Tuning a minibinder against UPF0122 protein PSTEL_16630

An arginine stands among the leucines and aromatic side chains of a largely helical site on PSTEL_16630, a UPF0122 protein from Paenibacillus. A 94-residue minibinder met this target with two helices. All structures and shifts in binding described here came from computation, not measurement.

Target sequence: MSQGNRLEKTNRINLLFAFYEPLLTDKQQTFLKYYFHDDFSLGEIAAEFEISRQAVYEHIKRAEQVLENYETKLGLLSKHETRTMYFGELRRIRNEAALPESYGQRLNEIVDSLENLE

Starting binder: GIEELLEEIFERLEIMLALSRELRRLAARARRRQRAIRRVGRAIRRAGGGDPALRRERRELVAAAEEDVADLRRAVERLNRDDDELGAVIRALS

Folding the sequences together gives this model.
Amino acid sequence: MSQGNRLEKTNRINLLFAFYEPLLTDKQQTFLKYYFHDDFSLGEIAAEFEISRQAVYEHIKRAEQVLENYETKLGLLSKHETRTMYFGELRRIRNEAALPESYGQRLNEIVDSLENLE
Amino acid sequence: GIEELLEEIFERLEIMLALSRELRRLAARARRRQRAIRRVGRAIRRAGGGDPALRRERRELVAAAEEDVADLRRAVERLNRDDDELGAVIRALS
Repeated sequence: MSQGNRLEKTNRINLLFAFYEPLLTDKQQTFLKYYFHDDFSLGEIAAEFEISRQAVYEHIKRAEQVLENYETKLGLLSKHETRTMYFGELRRIRNEAALPESYGQRLNEIVDSLENLE
Repeated sequence: GIEELLEEIFERLEIMLALSRELRRLAARARRRQRAIRRVGRAIRRAGGGDPALRRERRELVAAAEEDVADLRRAVERLNRDDDELGAVIRALS
């Protein structure tokens, strides 16, 4: 596997983990964190938990699939990306258009409130 | 006119804010439920696996957790519709 593909997968799994961690089992959380957050190798994790490398791999693959299944059902990551794009566009319109000052201030306030909830 | 489009944008944003707050409440409830399921699971293992009251409690929590996911899904579907409307107004304003 190329390093670029591993990095993109790691980034995606970390983003999914941020949204769906509460819905994972403790074991799933642990293996994903070791492998994707803390960058432990399969061999290092296997030694830590005294199981085979193949068993570690299977736990990680299952946890990845659980995250993807939640994203298929809920789309929280995709939704966050869409909203972030829209907030950027709204700020650009405010900066570039000659909006009445009250509209510009109101726009800033509500977009800031929305971003603080993320 | 532009004033009408701005008013529509604000309406979409206020709905989005309300739905986002609801989604956050639902996620917090789901997180609490998952912690409870894990806690009861540990208690079942400590008791040797045979305690019928603990097994019943876990089954009830699991059923409620399935409803948490359904509630999250419904809230996200409402957000998706609101996002579509917002996107349309942004394009009209651009």

Each variant was compared with the parent, the best design up to that point. Changes always refer to the binder.

With M16->K/S20->N, the binder was predicted to bind less readily. In helix 1, M16 had rested against target R83, F87 and L114, with S20 at the fringe. The variant could not be placed reliably. Lysine may suit that partly greasy, partly positive patch poorly, but neither change was tested alone.

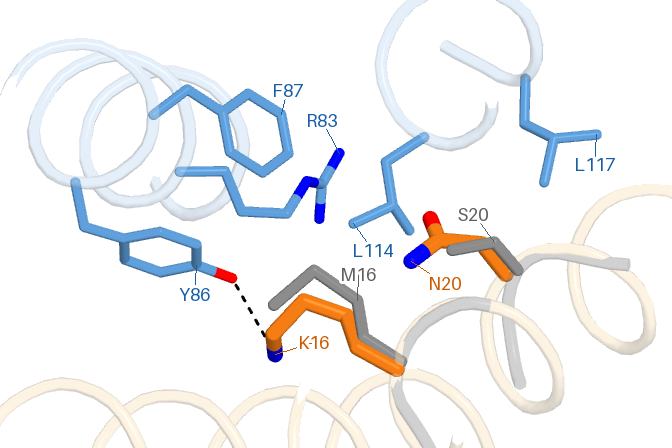
M16->K/S20->N, with old side chains gray, new ones orange, and target R83, Y86, F87, L114 and L117 blue. In every panel, a dashed line is a polar contact in that particular model; the text counts only contacts that most of the models share.

The R24->F variant was a weaker binder in the model. R24 had leaned on target L117 and hydrogen-bonded to its backbone. Phenylalanine touched target L117 and E118 but has no side-chain donor, which may explain the loss.

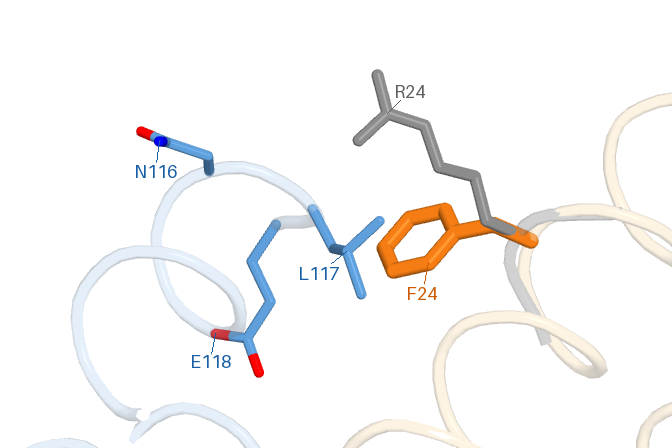
R24->F beside target N116, L117 and E118.

For I90->Y, the predicted outlook was strongly negative. I90, in helix 2, had nestled against target Y86, E89 and L90. No dependable pose emerged with tyrosine, whose large, polar-tipped ring probably fitted that space badly.

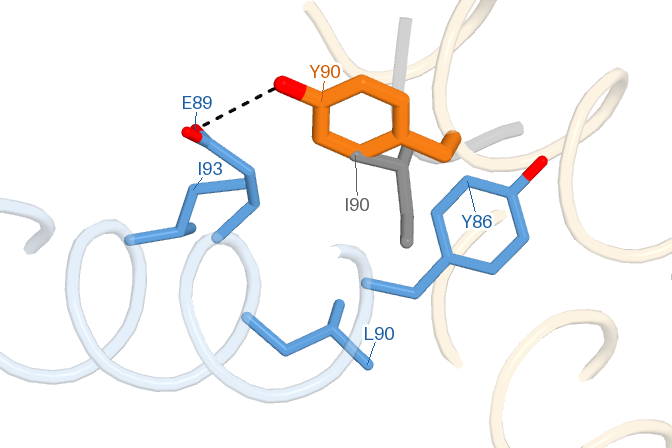
I90->Y beside target Y86, E89, L90 and I93.

Carrying I9->L/L72->I, the binder was expected to bind far more readily, and it became the parent. L9 met target L90 as isoleucine had, while position 72 gave up a faint touch on target L74. Binder R24 lost its hydrogen bond, and binder L93 left target I93. Different side-chain branching may have improved the fit, but the contacts do not explain the gain.

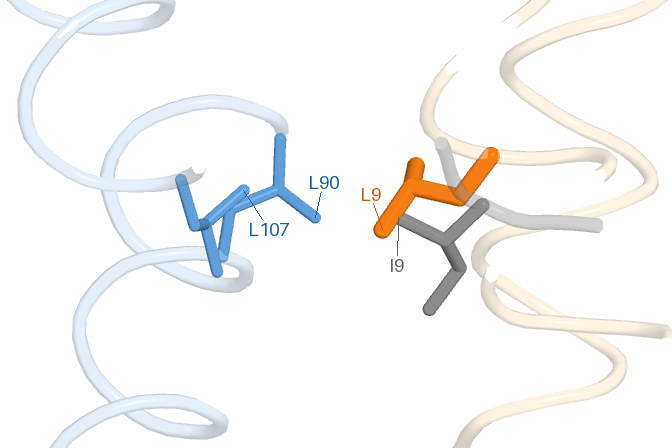
I9->L beside target L90 and L107.

L79->R made a much stronger predicted binder and was carried forward. The helix 2 leucine had no lasting target contact, whereas arginine lay against target R83. Like charges usually repel, although arginines can stack their flat ends. That contact later faded in a better design, so it is an uncertain explanation.

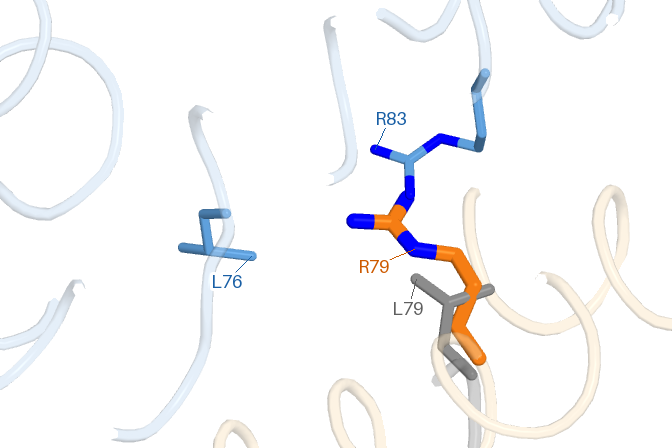
L79->R beside target L76 and R83.

The computed outlook for M16->P/E77->L was much poorer. Proline only grazed target R83 and L114 and lost target F87, while binder L13 let go of target L90 and L114. Position 77 stayed peripheral. Proline, short and disruptive to a helix, was the likelier cause.

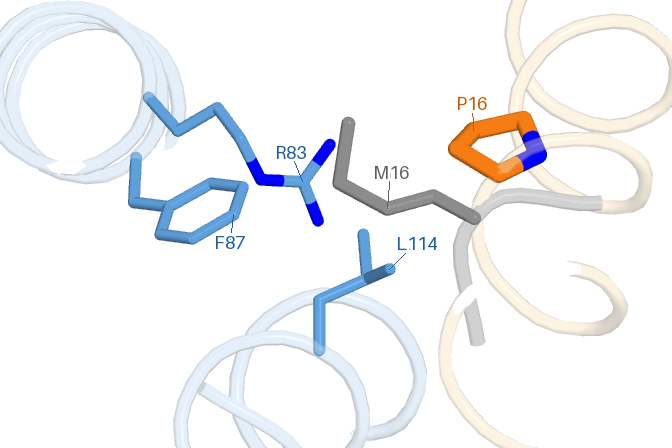
M16->P beside target R83, F87 and L114.

With R73->I/D83->N, the binder was predicted to bind more readily, and both helix 2 changes were kept. I73 still touched target L74 but no longer put a positive charge near target K73. N83 stayed against target R83 without aspartate's salt bridge. Relief of repulsion may have helped, though the two effects were not separated.

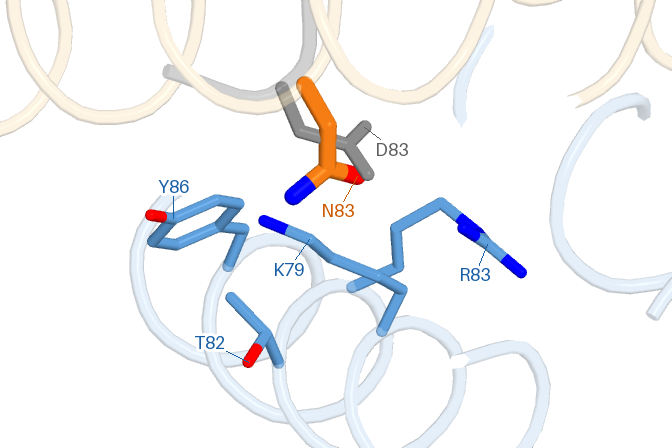
D83->N beside target K79, T82, R83 and Y86.

As a variant of this new parent, M16->P/N83->D was modelled as a far weaker binder. M16 had contacted target R83 and L114, and N83 had contacted target R83; their replacements could not be located with confidence. Earlier parents had tolerated the aspartate, so suspicion again fell on proline.

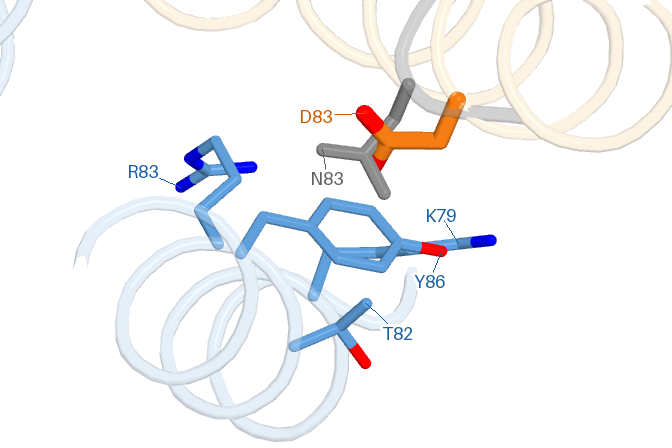
N83->D, laid onto the parent's pose, beside target K79, T82, R83 and Y86.

A27->G/E77->R had a neutral predicted outlook. Glycine kept little of alanine's contact with target P22, and binder R31 lost its salt bridge to target E21. R77 merely skimmed target L74. These contacts apparently had some slack.

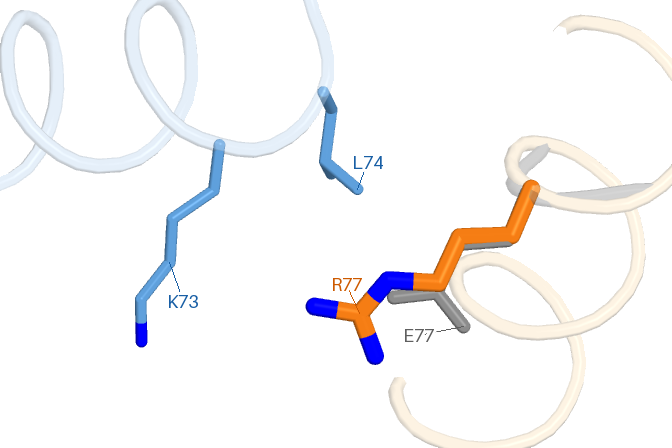
E77->R beside target K73 and L74.

Given F10->E/G87->F, the binder was expected to bind far less readily. F10 had lain against target Y103, R106 and L107; glutamate instead paired with target R106 and touched target I110. F87 added contact with target T82, R83 and Y86, but binder L6 and L13 lost target L99 and L90, respectively. The new contacts seemingly could not repay the lost hydrophobic packing.

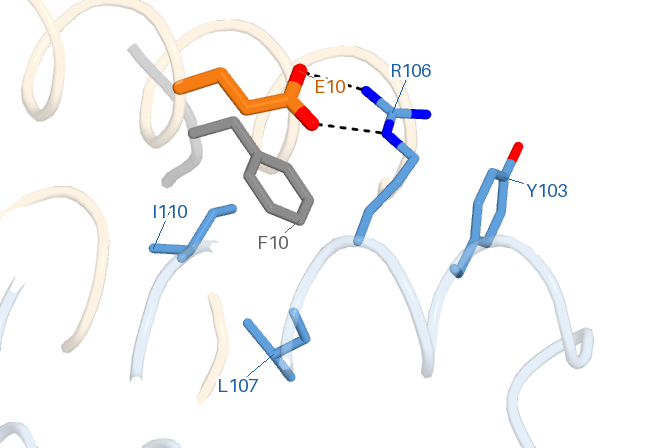
F10->E beside target Y103, R106, L107 and I110.

Q34->L gave a weaker binder in the calculation. Glutamine, in helix 1, had brushed target L24, T25, D26 and Q29, and leucine held none of them. Nearby binder residues also lost contacts with target E21, P22 and D26, suggesting that a polar side chain helped seat this end.

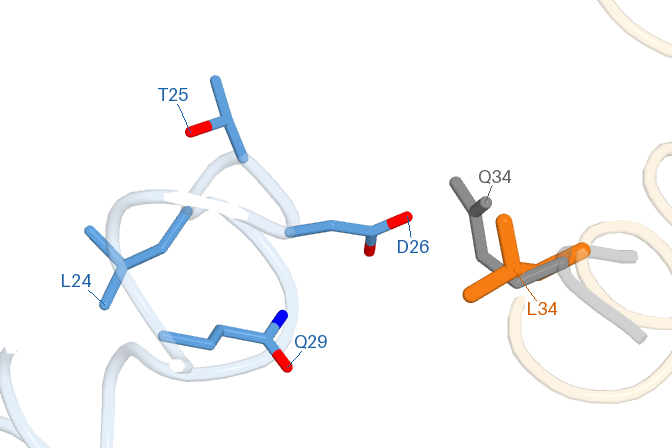
Q34->L beside target L24, T25, D26 and Q29.

For S20->L/R79->S, the binding forecast was sharply negative. S20 had sat against target L117, yet the larger leucine made only glancing contacts there. S79 scarcely reached target R83, and binder R24 lost a hydrogen bond to the backbone of target N116. Both added bulk and removal of the beneficial arginine may have contributed.

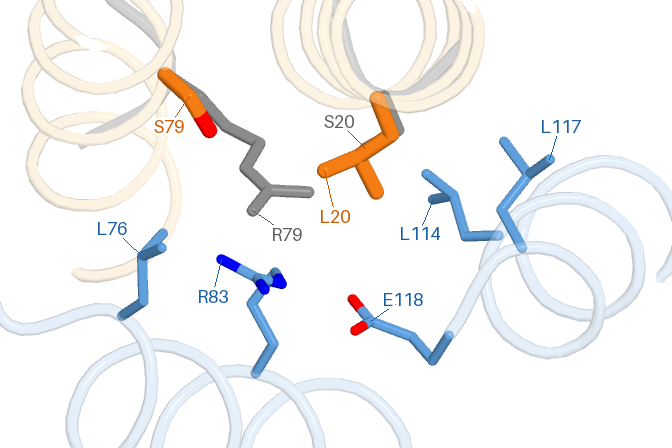
S20->L/R79->S beside target L76, R83, L114, L117 and E118.

With F10->L/N83->L, the binder was predicted to bind about as before, so the parent stayed. Leucine preserved F10's contacts with target Y103, R106 and L107, implying that a ring was not essential. L83 spread beyond target R83 to K79, T82 and Y86, while binder D84 lost its salt bridge to target K79.

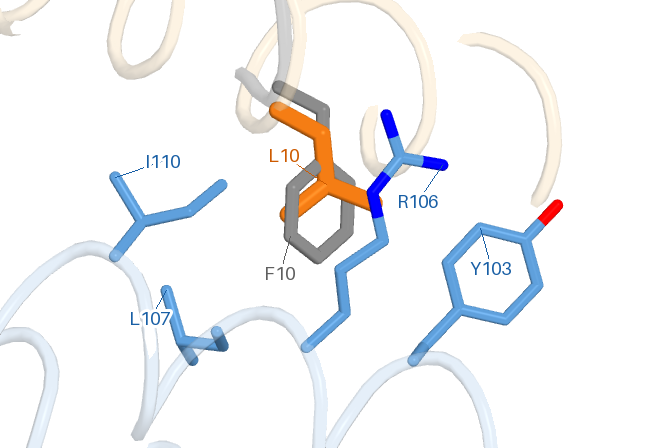
F10->L beside target Y103, R106, L107 and I110.

The S20->P/E77->L variant was a much weaker computed binder. P20 still met target L117 and L77 settled against target L74, but binder M16 lost target L114 and binder R21 lost target L117. Proline lacks the backbone hydrogen-bond donor a helix needs, and probably distorted this stretch.

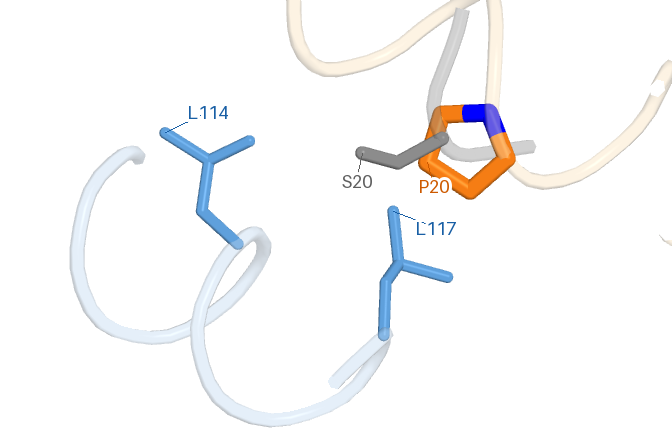
S20->P beside target L114 and L117.

The predicted outlook for L6->A/L17->S was roughly unchanged. A6 kept target Y103 but lost target L99. L17 had covered target I110, S113 and L114, whereas serine only grazed target L114 and L117. Binder F10 gained target I110, but the contacts do not fully explain this tolerance.

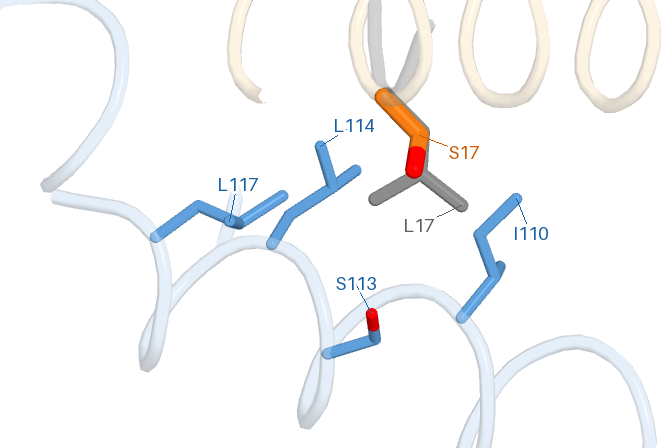
L17->S beside target I110, S113, L114 and L117.

Bearing N80->D/N83->R, the binder bound far less readily in the model. Position 80 traded a hydrogen bond with the backbone of target L74 for a salt bridge with target K79. The new arginine lay against target T82, R83 and Y86. Losing asparagine's donor or crowding more positive charge near target R83 could each have been costly.

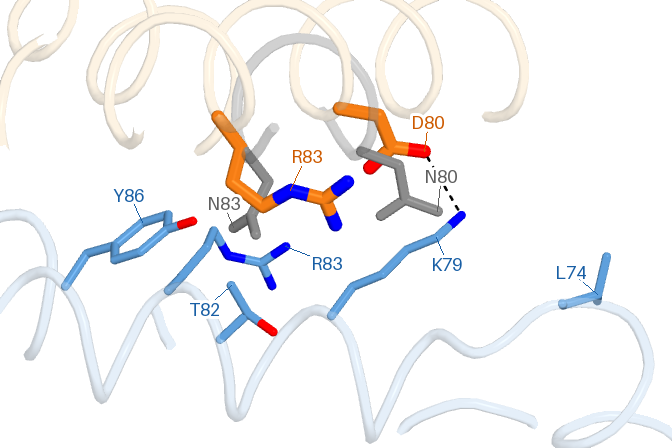
N80->D/N83->R beside target L74, K79, T82, R83 and Y86.

E77->H/N83->L was predicted to be about as effective a binder as the parent and was not kept. Histidine, like glutamate, hardly reached target K73 and L74. L83 again broadened its contact to target K79, T82 and Y86, perhaps offset by the lost salt bridge between binder D84 and target K79.

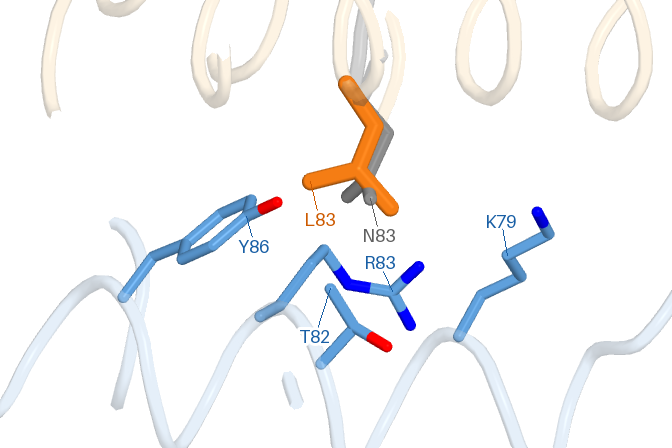
N83->L beside target K79, T82, R83 and Y86.

The best design overall carried I9->L/L72->I/R73->I/L79->R/D83->N. It was predicted to bind far better than the start, with a confidently modelled interface.

Final binder: GIEELLEELFERLEIMLALSRELRRLAARARRRQRAIRRVGRAIRRAGGGDPALRRERRELVAAAEEDVADIIRAVERRNRDNDELGAVIRALS

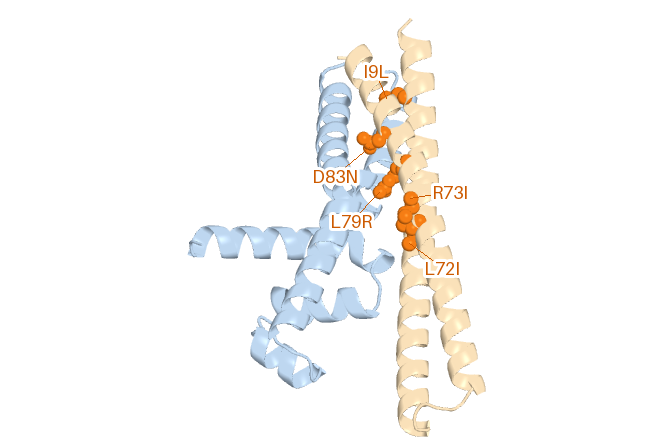
The final complex, with the target pale blue, the binder pale orange and side chains that differ from the start as orange spheres.

The predictions favor a hydrophobic face on helix 1, with binder L9, F10, L13 and M16 covering target L90, Y103, L107, I110 and L114. Leucine appeared acceptable at binder position 10, as did smaller residues at 6 and 17. Farther along, they favor a small S20, a hydrogen-bond donor at 24 and a polar Q34. On helix 2 they favor aliphatic I72, I73 and I90 against target L23, L74 and Y86, respectively, along with asparagine at 80 and an uncharged asparagine or leucine at 83. Arginine at 79 was the one gain traced to a single change, despite its positive neighbor on the target.

The predictions argue against proline within helix 1, phenylalanine at 24, leucine at 34 and tyrosine at 90. On the less certain evidence of paired changes, they also discourage charge at 10 or 16, bulk at 20 or 87, and aspartate at 80 combined with arginine at 83.